# Shaping a nanobody against a bacterial ATPase

How do you grip a surface that offers both greasy side chains and bare backbone? Nonpolar groups need partners of matching shape, while backbone groups need hydrogen bonds to replace the water they give up. That is the problem posed by this site on a bacterial ATPase, and our binder is a nanobody.

Target sequence: MEKIYIIGDIHTVSVFRLSGVEGVVSTADNALSKLEEIIVKRDAGIVLMTNDLAADLQARIREINLSMPSPVVIEIPAIDDTGGFRKSAMNYISEALGISL

Starting nanobody: QVQLQESGGGLVQAGGSLRLSCAASGRISRKYNMGWFRQAPGTEREFVAAIIRLIDSTYYADSVKGRFTISIDKAKNTVYLQMNSLKPEDTAVYYCAAGRFFNSAGSPAYWGQGTQVTVSS

Computed backbone of the complex, before any changes:
């Protein structure tokens, strides 16, 4: 059983840590190195990453998702970009995988 | 190549139970999720239940929540669907699926041939 990580700003990470997701606070400048640190640990099943931090990493994210046995990287909105509407980590995951709840 | 073999379908009276099995042969990527879908005549295939293998999380359609339980034996690459308190509206062909994504917009999924479940009143 592998972990769920989130890479995001402090507000987003704080929300998801309350639900047992492993939090990684990052900025755009550090997002790639934080993602690679997680990959090297080999304990990630899913990495949630906010859209703003993933914006310049699309080629690497595609490579991870298509070519590696784990993790799956899923983009989500930062908490401040949701307009106050909040989905759980599990809801974001199900949507990304094509599971209609 | 992955092949999926369902078993356990049949005819059962309302209120009864069935246990479906789906054995996967061949090598399955750890990114492949497994689940169950169903289709009644004249309707679109609908989601029933899934397991996310990397994190061992389960999902259920609202219509079956509390009555159906999905489980996996990872050593056997076999997923199960325990169906309790069956209703006539559960009558359908049940399909096992395995893949990274279950929708047609993503990667191709593997599908079994389906097993008929008929619930009579």
């Amino acid at each position: 059983m592998e972990k769920i990580y989130i890479i995001g700003d402090i507000h987003t990470v704080s929300v998801f840590r309350l639900s047992g997701v492993e939090g990684v606070v990052s900025t755009a400048d550090n997002a790639l190195s934080k993602l690679e640190e997680i990959i090297v640990k080999r304990d990630a099943g899913i990495v949630l990453m906010t859209n703003d931090l993933a914006a310049d990493l699309q080629a690497r994210i595609r490579e991870i998702n298509l070519s590696m046995p784990s993790p799956v990287v899923i983009e989500i909105p930062a908490i401040d970009d949701t307009g106050g509407f909040r989905k759980s980590a599990m809801n974001y995951i199900s949507e990304a995988l094509g599971i209609s709840l | 190549q992955v092949q999926l073999q369902e078993s356990g379908g049949g005819l059962v009276q309302a209120g009864g139970s069935l246990r479906l099995s789906c054995a996967a042969s061949g090598r399955i990527s750890r990114k492949y999720n497994m689940g169950w879908f169903r289709q009644a005549p004249g309707t679109e295939r609908e989601f029933v239940a899934a397991i996310i293998r990397l994190i061992d999380s389960t999902y259920y359609a609202d219509s079956v929540k509390g009555r159906f339980t999905i489980s996996i034996d990872k050593a056997k690459n076999t997923v199960y669907l325990q169906m309790n308190s069956l209703k006539p509206e559960d009558t359908a062909v049940y399909y096992c699926a395995a893949g990274r994504f279950f929708n047609s917009a993503g990667s191709p999924a593997y599908w079994g041939q389906g097993t008929q479940v008929t619930v009579s009143s």

Numbering runs sequentially along each chain and follows no antibody scheme. All structures and binding outcomes here are computed predictions, and none has been measured.

At the outset, the binder's CDR1 reaches target Glu2 and the stretch from Ile64 to Val72. CDR2 lies against target Ile4, Gly45, Ile46 and the helix around Met90, while CDR3 and framework Phe47 meet the target's tail. Each variant is built from, and compared with, the best design so far: the incumbent. Mutations always refer to the binder.

## 1. R30N, L54V and F102M

Together, R30N, L54V and F102M are expected to hurt badly. The variant has no reliable docked structure. In the incumbent, Arg30 forms a salt bridge with target Glu2, Leu54 rests on target Gly45 and Ser70, and Phe102 lies against target Ile99. All three CDRs change at once, so we cannot assign blame.

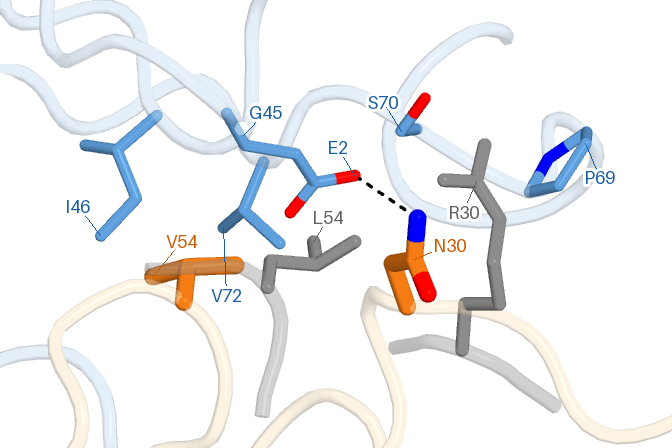
L54V and R30N near target Glu2, Gly45 and Ser70, with old side chains gray, new ones orange and target residues blue. Each close-up shows one of several predicted models, with close polar atoms joined by dashes; only those that persist from model to model count as bonds in the text.

## 2. I52F

For I52F, the prediction is that it hurts severely. Ile52, in CDR2, touches target Leu97, but with phenylalanine the complex cannot be placed with confidence. Both side chains are hydrophobic, so the likely trouble is fitting a broad, rigid ring here.

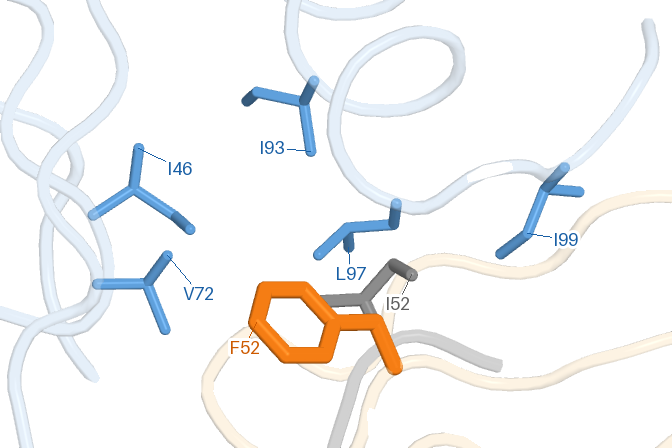
I52F beside target Ile46, Ile93 and Leu97.

## 3. R30F

R30F alone is expected to hurt a great deal, and no dependable binding mode emerges. Arg30 pairs with target Glu2 and hydrogen-bonds to target Ser70. A phenyl ring can do neither, which suggests that this spot needs polar, probably positive, chemistry.

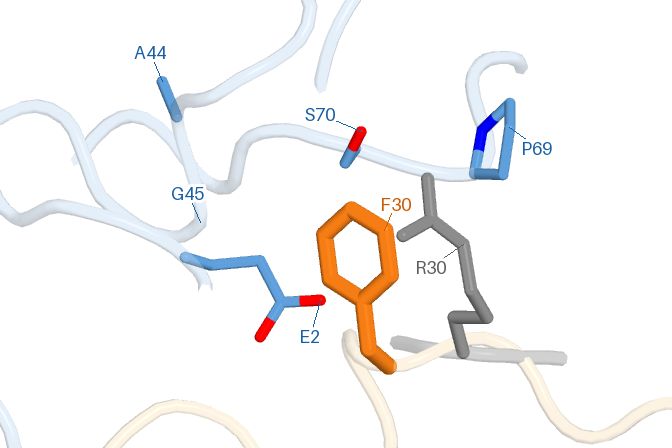
R30F near target Glu2 and Ser70.

## 4. F101V

We expect F101V to help. In CDR3, Phe101 touches target Ala96 and Leu97, whereas valine keeps only Leu97. Losing a contact hardly explains a gain, though the loop may settle more easily without the ring. This variant becomes the incumbent.

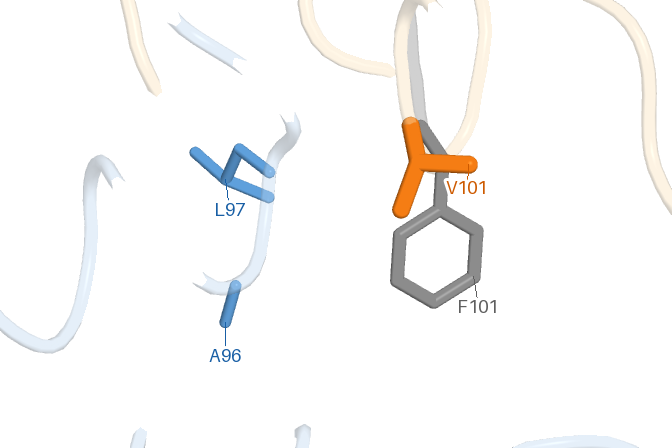
F101V beside target Ala96 and Leu97.

## 5. K31W, N33I and I55Y

Combining K31W, N33I and I55Y is expected to hurt heavily, and leaves the docking unresolved. Look at what the incumbent has: Lys31 hydrogen-bonds to the target backbone at Ile64, Asn65, Met68 and Pro71. Tryptophan cannot imitate that compact, charged donor. But Ile55, against target Ile4, Gly45 and Ile46, also grows, and Asn33, which grazes target Leu97, turns nonpolar, so the cause stays open.

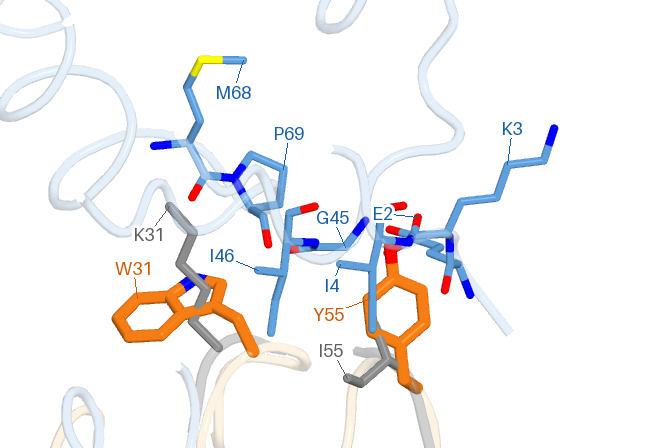
K31W and I55Y, laid onto the earlier design's pose, near target Ile4, Ile46 and Met68.

## 6. I52L, V101K and G106E

In combination, I52L, V101K and G106E are expected to hurt sharply. The nanobody now sits differently. Binder positions 52 and 101 both leave target Leu97: Leu52 meets target Asn65 and Val72, and Lys101 meets target Ser67 and Pro69. Position 106 has no lasting contact before or after. New contacts, then, need not mean a better interface.

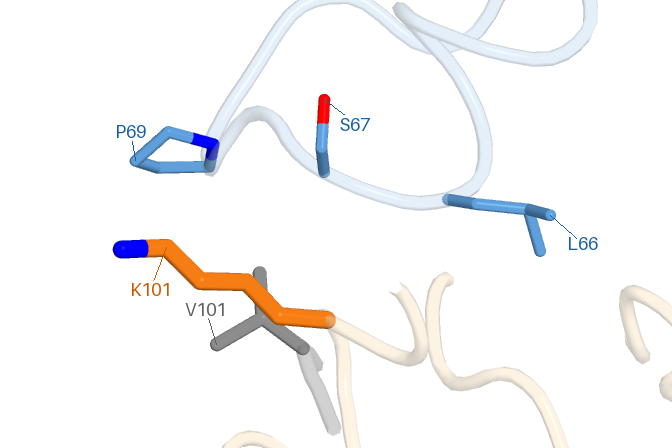
V101K near target Leu66, Ser67 and Pro69, with the old binder laid onto the new pose.

## 7. L54I, Y59I and V101D

L54I, Y59I and V101D are expected to help as a set. Ile54 gives up a backbone hydrogen bond with target Glu2 and contact with Ser70, keeps Gly45 and adds Ile46. Ile59 loses tyrosine's hydrogen bond to the target's Met90 backbone, yet still covers target Met90, Ser94, Ile99 and Leu101. Asp101 stays on target Leu97, while binder Asn103 trades packing on target Gly98 for a hydrogen bond to the Ala96 backbone.

Better nonpolar fit may outweigh the lost bonds, but no mutation can claim the credit alone. All three go forward.

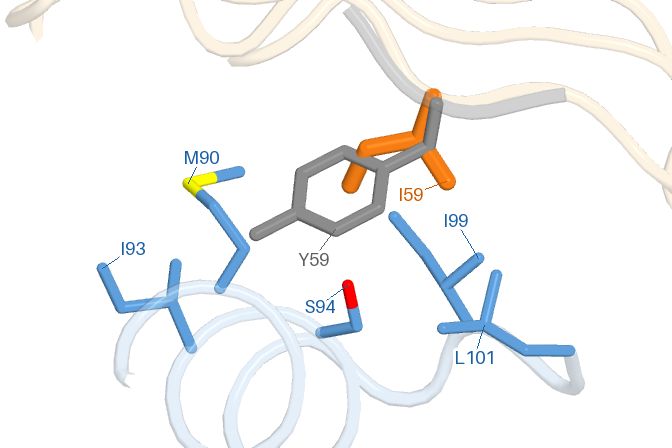
Y59I among target Met90, Ser94, Ile99 and Leu101.

## 8. R100I

R100I is expected to hurt markedly. Arg100, in CDR3, now donates a hydrogen bond to the backbone of target Asn65, while isoleucine only brushes target Leu97. A short hydrocarbon has neither the reach nor the donor, which probably accounts for the loss.

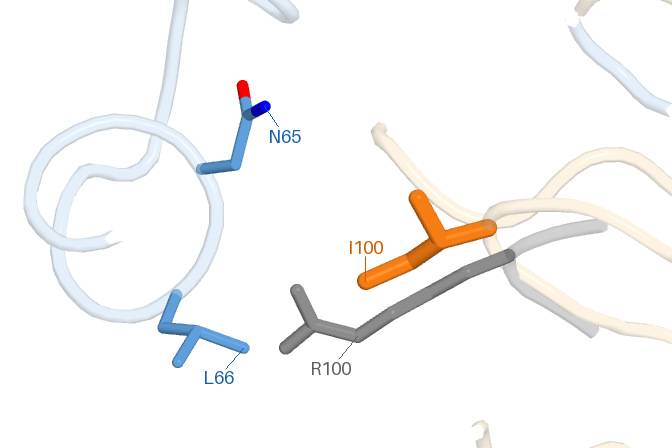
R100I near target Asn65 and Leu66.

## 9. F102D and N103G

The pair F102D and N103G is expected to hurt considerably, with no trustworthy arrangement of the chains. Phe102 bonds backbone to backbone with target Leu97 and covers target Ile99, while Asn103 hydrogen-bonds to the target backbone at Ala96 and Gly98. Aspartate would put charge against a greasy partner, and glycine may loosen the loop. Either could be responsible.

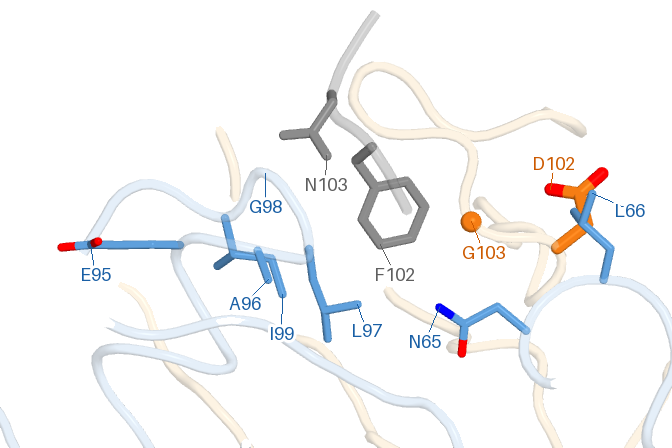
F102D and N103G, laid onto the earlier design's pose, along target Ala96, Leu97, Gly98 and Ile99.

## 10. K31Y, I59R and D101Y

Taken together, K31Y, I59R and D101Y are predicted to hurt greatly. The model cannot settle on a complex. Again we lose Lys31 and its hydrogen bonds, but we also bring a charge to the patch around target Met90 and a ring back beside target Leu97. Lys31 is a suspect, though these effects cannot be separated.

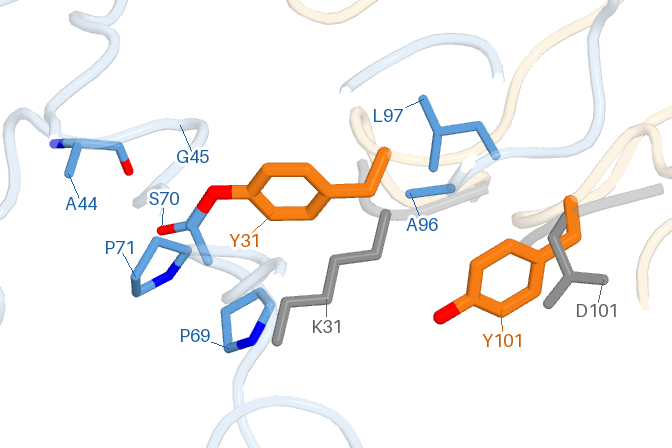
K31Y and D101Y, with target Pro69, Pro71, Ala96 and Leu97.

## 11. I54H

I54H is expected to hurt substantially. Ile54 lies on target Gly45 and Ile46, and histidine yields no credible docking. Glycine lets a partner come close to the backbone, and a flat, polar ring may fit that close approach poorly.

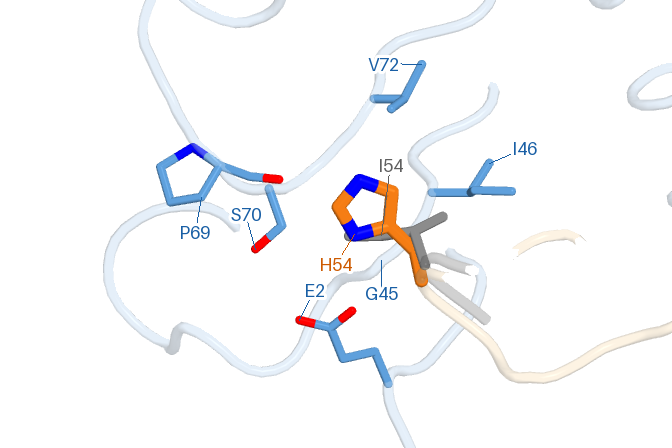
I54H beside target Gly45, Ile46 and Ser70.

## 12. I52V and G106S

Our expectation for I52V with G106S is that they help. Position 52 moves from target Leu97 to Ile93, and binder Asn33 now rests on Leu97. Binder Ile59 loses target Ile99, and Asn103 swaps its bond to target Ala96 for packing on Gly98. Ser106, like glycine, makes no persistent contact.

A smaller residue at 52 may let the surfaces reseat, consistent with the phenylalanine result, although serine could act through loop shape. Both mutations join the incumbent.

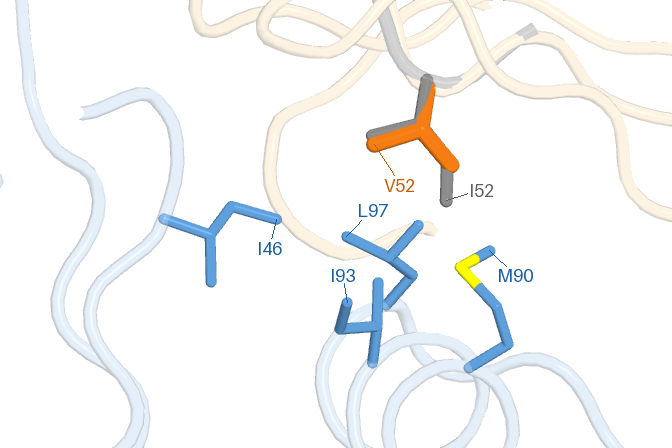
I52V near target Ile93 and Leu97.

## 13. I54Y

I54Y is expected to hurt deeply, and its placement on the target is uncertain. Ile54 now touches target Ser70 as well as Gly45 and Ile46. Tyrosine is much larger and probably cannot be accommodated among them.

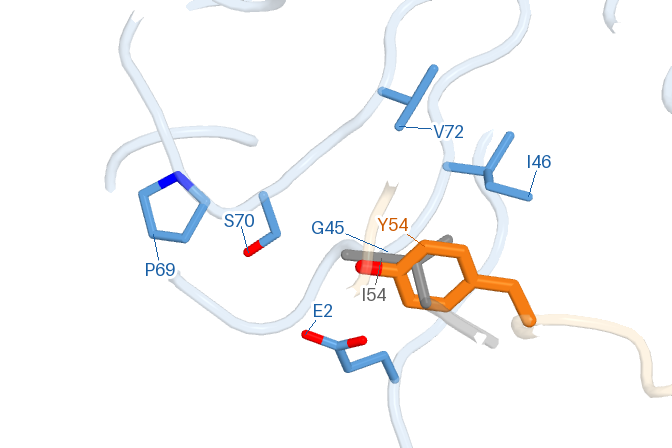
I54Y beside target Gly45, Ile46 and Ser70.

## 14. R100F

With R100F, we again expect the change to hurt badly. Phenylalanine finds target Val72 but gives up arginine's hydrogen bond to the target's Asn65 backbone. As with isoleucine, a nonpolar contact seems a poor substitute for a long donor.

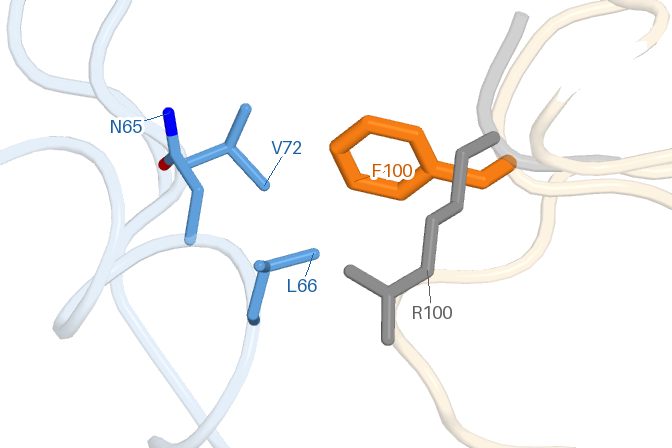
R100F near target Asn65, Leu66 and Val72.

## 15. I59L and F102Y

I59L and F102Y are expected to hurt severely, conservative as they look. Leu59 keeps target Met90 and Ser94 but loses target Leu101. Tyr102 preserves both the backbone bond with target Leu97 and the contact with Ile99. Altered branching or the added hydroxyl might matter, but the contacts scarcely explain so large a drop.

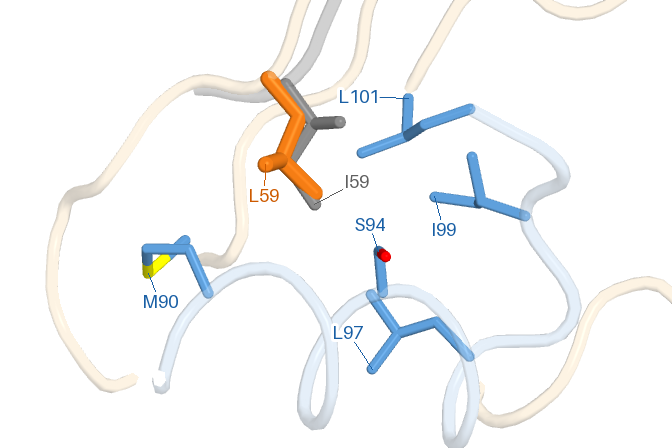
I59L near target Met90, Ser94 and Leu101.

## 16. F102L

On its own, F102L is expected to hurt a lot. Leucine retains the backbone bond with target Leu97 and still touches Ile99, yet neighboring binder Asn103 loses its hydrogen bond to target Gly98. Perhaps the phenyl ring's particular shape holds this part of CDR3 in place.

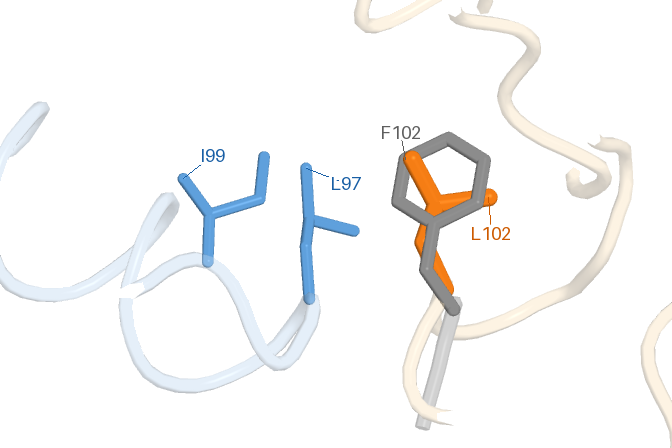
F102L beside target Leu97 and Ile99.

## 17. I54F

The forecast for I54F is that it hurts heavily, with no convincing bound structure. Phenylalanine is nonpolar like the isoleucine on target Gly45, Ile46 and Ser70, yet it fares as histidine and tyrosine do. Ring shape and bulk, more than polarity, look like the shared problem.

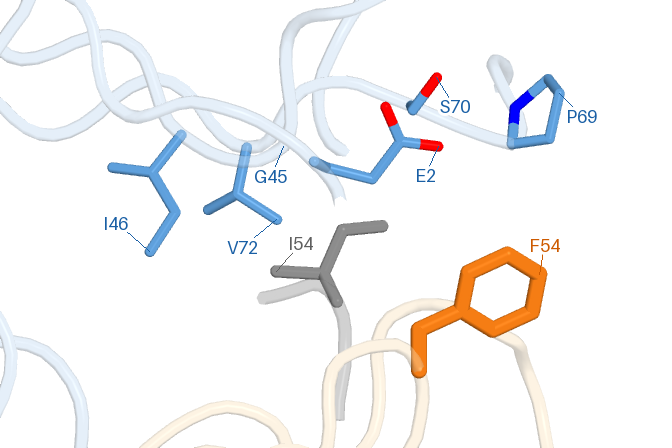
I54F, laid onto the earlier design's pose, near target Gly45, Ile46 and Ser70.

## 18. N33I

N33I is expected to hurt sharply. Both residues touch target Leu97, so isoleucine might seem the natural partner. Elsewhere, though, binder Val52 loses target Ile93, Ile54 loses Ser70, and Asn103 loses its packing on Gly98. Binder Ile59 regains target Ile99, and Asn103 its bond to Ala96. This largely reverses the shifts of variant 12, suggesting that the branched side chain disturbs how its neighbors sit.

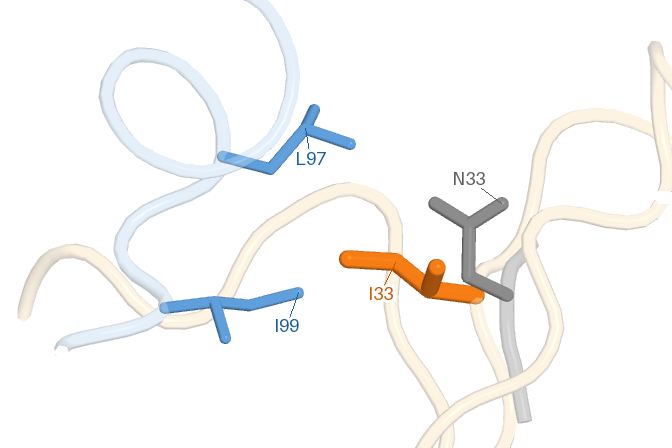
N33I beside target Leu97 and Ile99.

## What this target wants

The best design is variant 12, carrying I52V, L54I, Y59I, F101D and G106S. Its interface is modelled with confidence, and it is predicted to bind far better than the start.

Final nanobody: QVQLQESGGGLVQAGGSLRLSCAASGRISRKYNMGWFRQAPGTEREFVAAIVRIIDSTIYADSVKGRFTISIDKAKNTVYLQMNSLKPEDTAVYYCAAGRDFNSASSPAYWGQGTQVTVSS

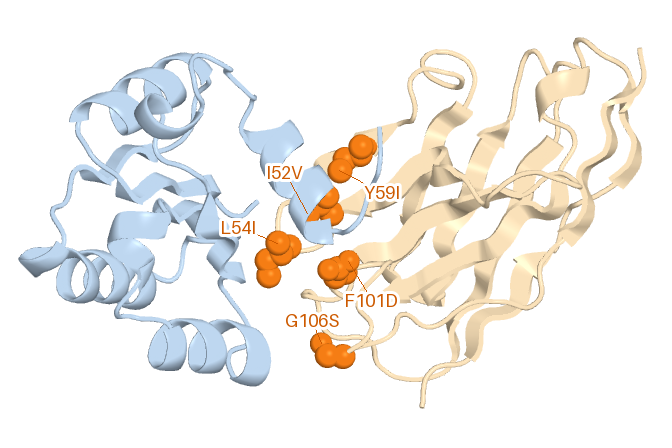
The whole final complex, with the target pale blue, the binder pale orange and side chains that differ from the start as orange spheres.

The predictions favor long, positive donors on one side of the site: binder Arg30 for target Glu2, Arg100 for the Asn65 backbone, and Lys31 for the backbone between Ile64 and Pro71, although Lys31 is never changed alone.

In CDR2 they favor compact, branched hydrocarbons: Val52 on target Ile93, Ile54 and Ile55 around target Gly45 and Ile46, and Ile59 on target Met90, Ser94 and Leu101. Along the target's tail, they favor binder Phe102 against Leu97 and Ile99, Asn103 at Gly98, Asn33 beside Leu97, and a modest side chain such as aspartate or valine at binder position 101. Framework Phe47, never varied, also covers target Ile99 and Leu101.

They argue against rings at binder positions 52 and 54, hydrophobic replacements at 30, 33 and 100, and trading Phe102 for leucine. Here, matching shape while keeping the polar anchors appears to matter more than adding hydrophobic bulk.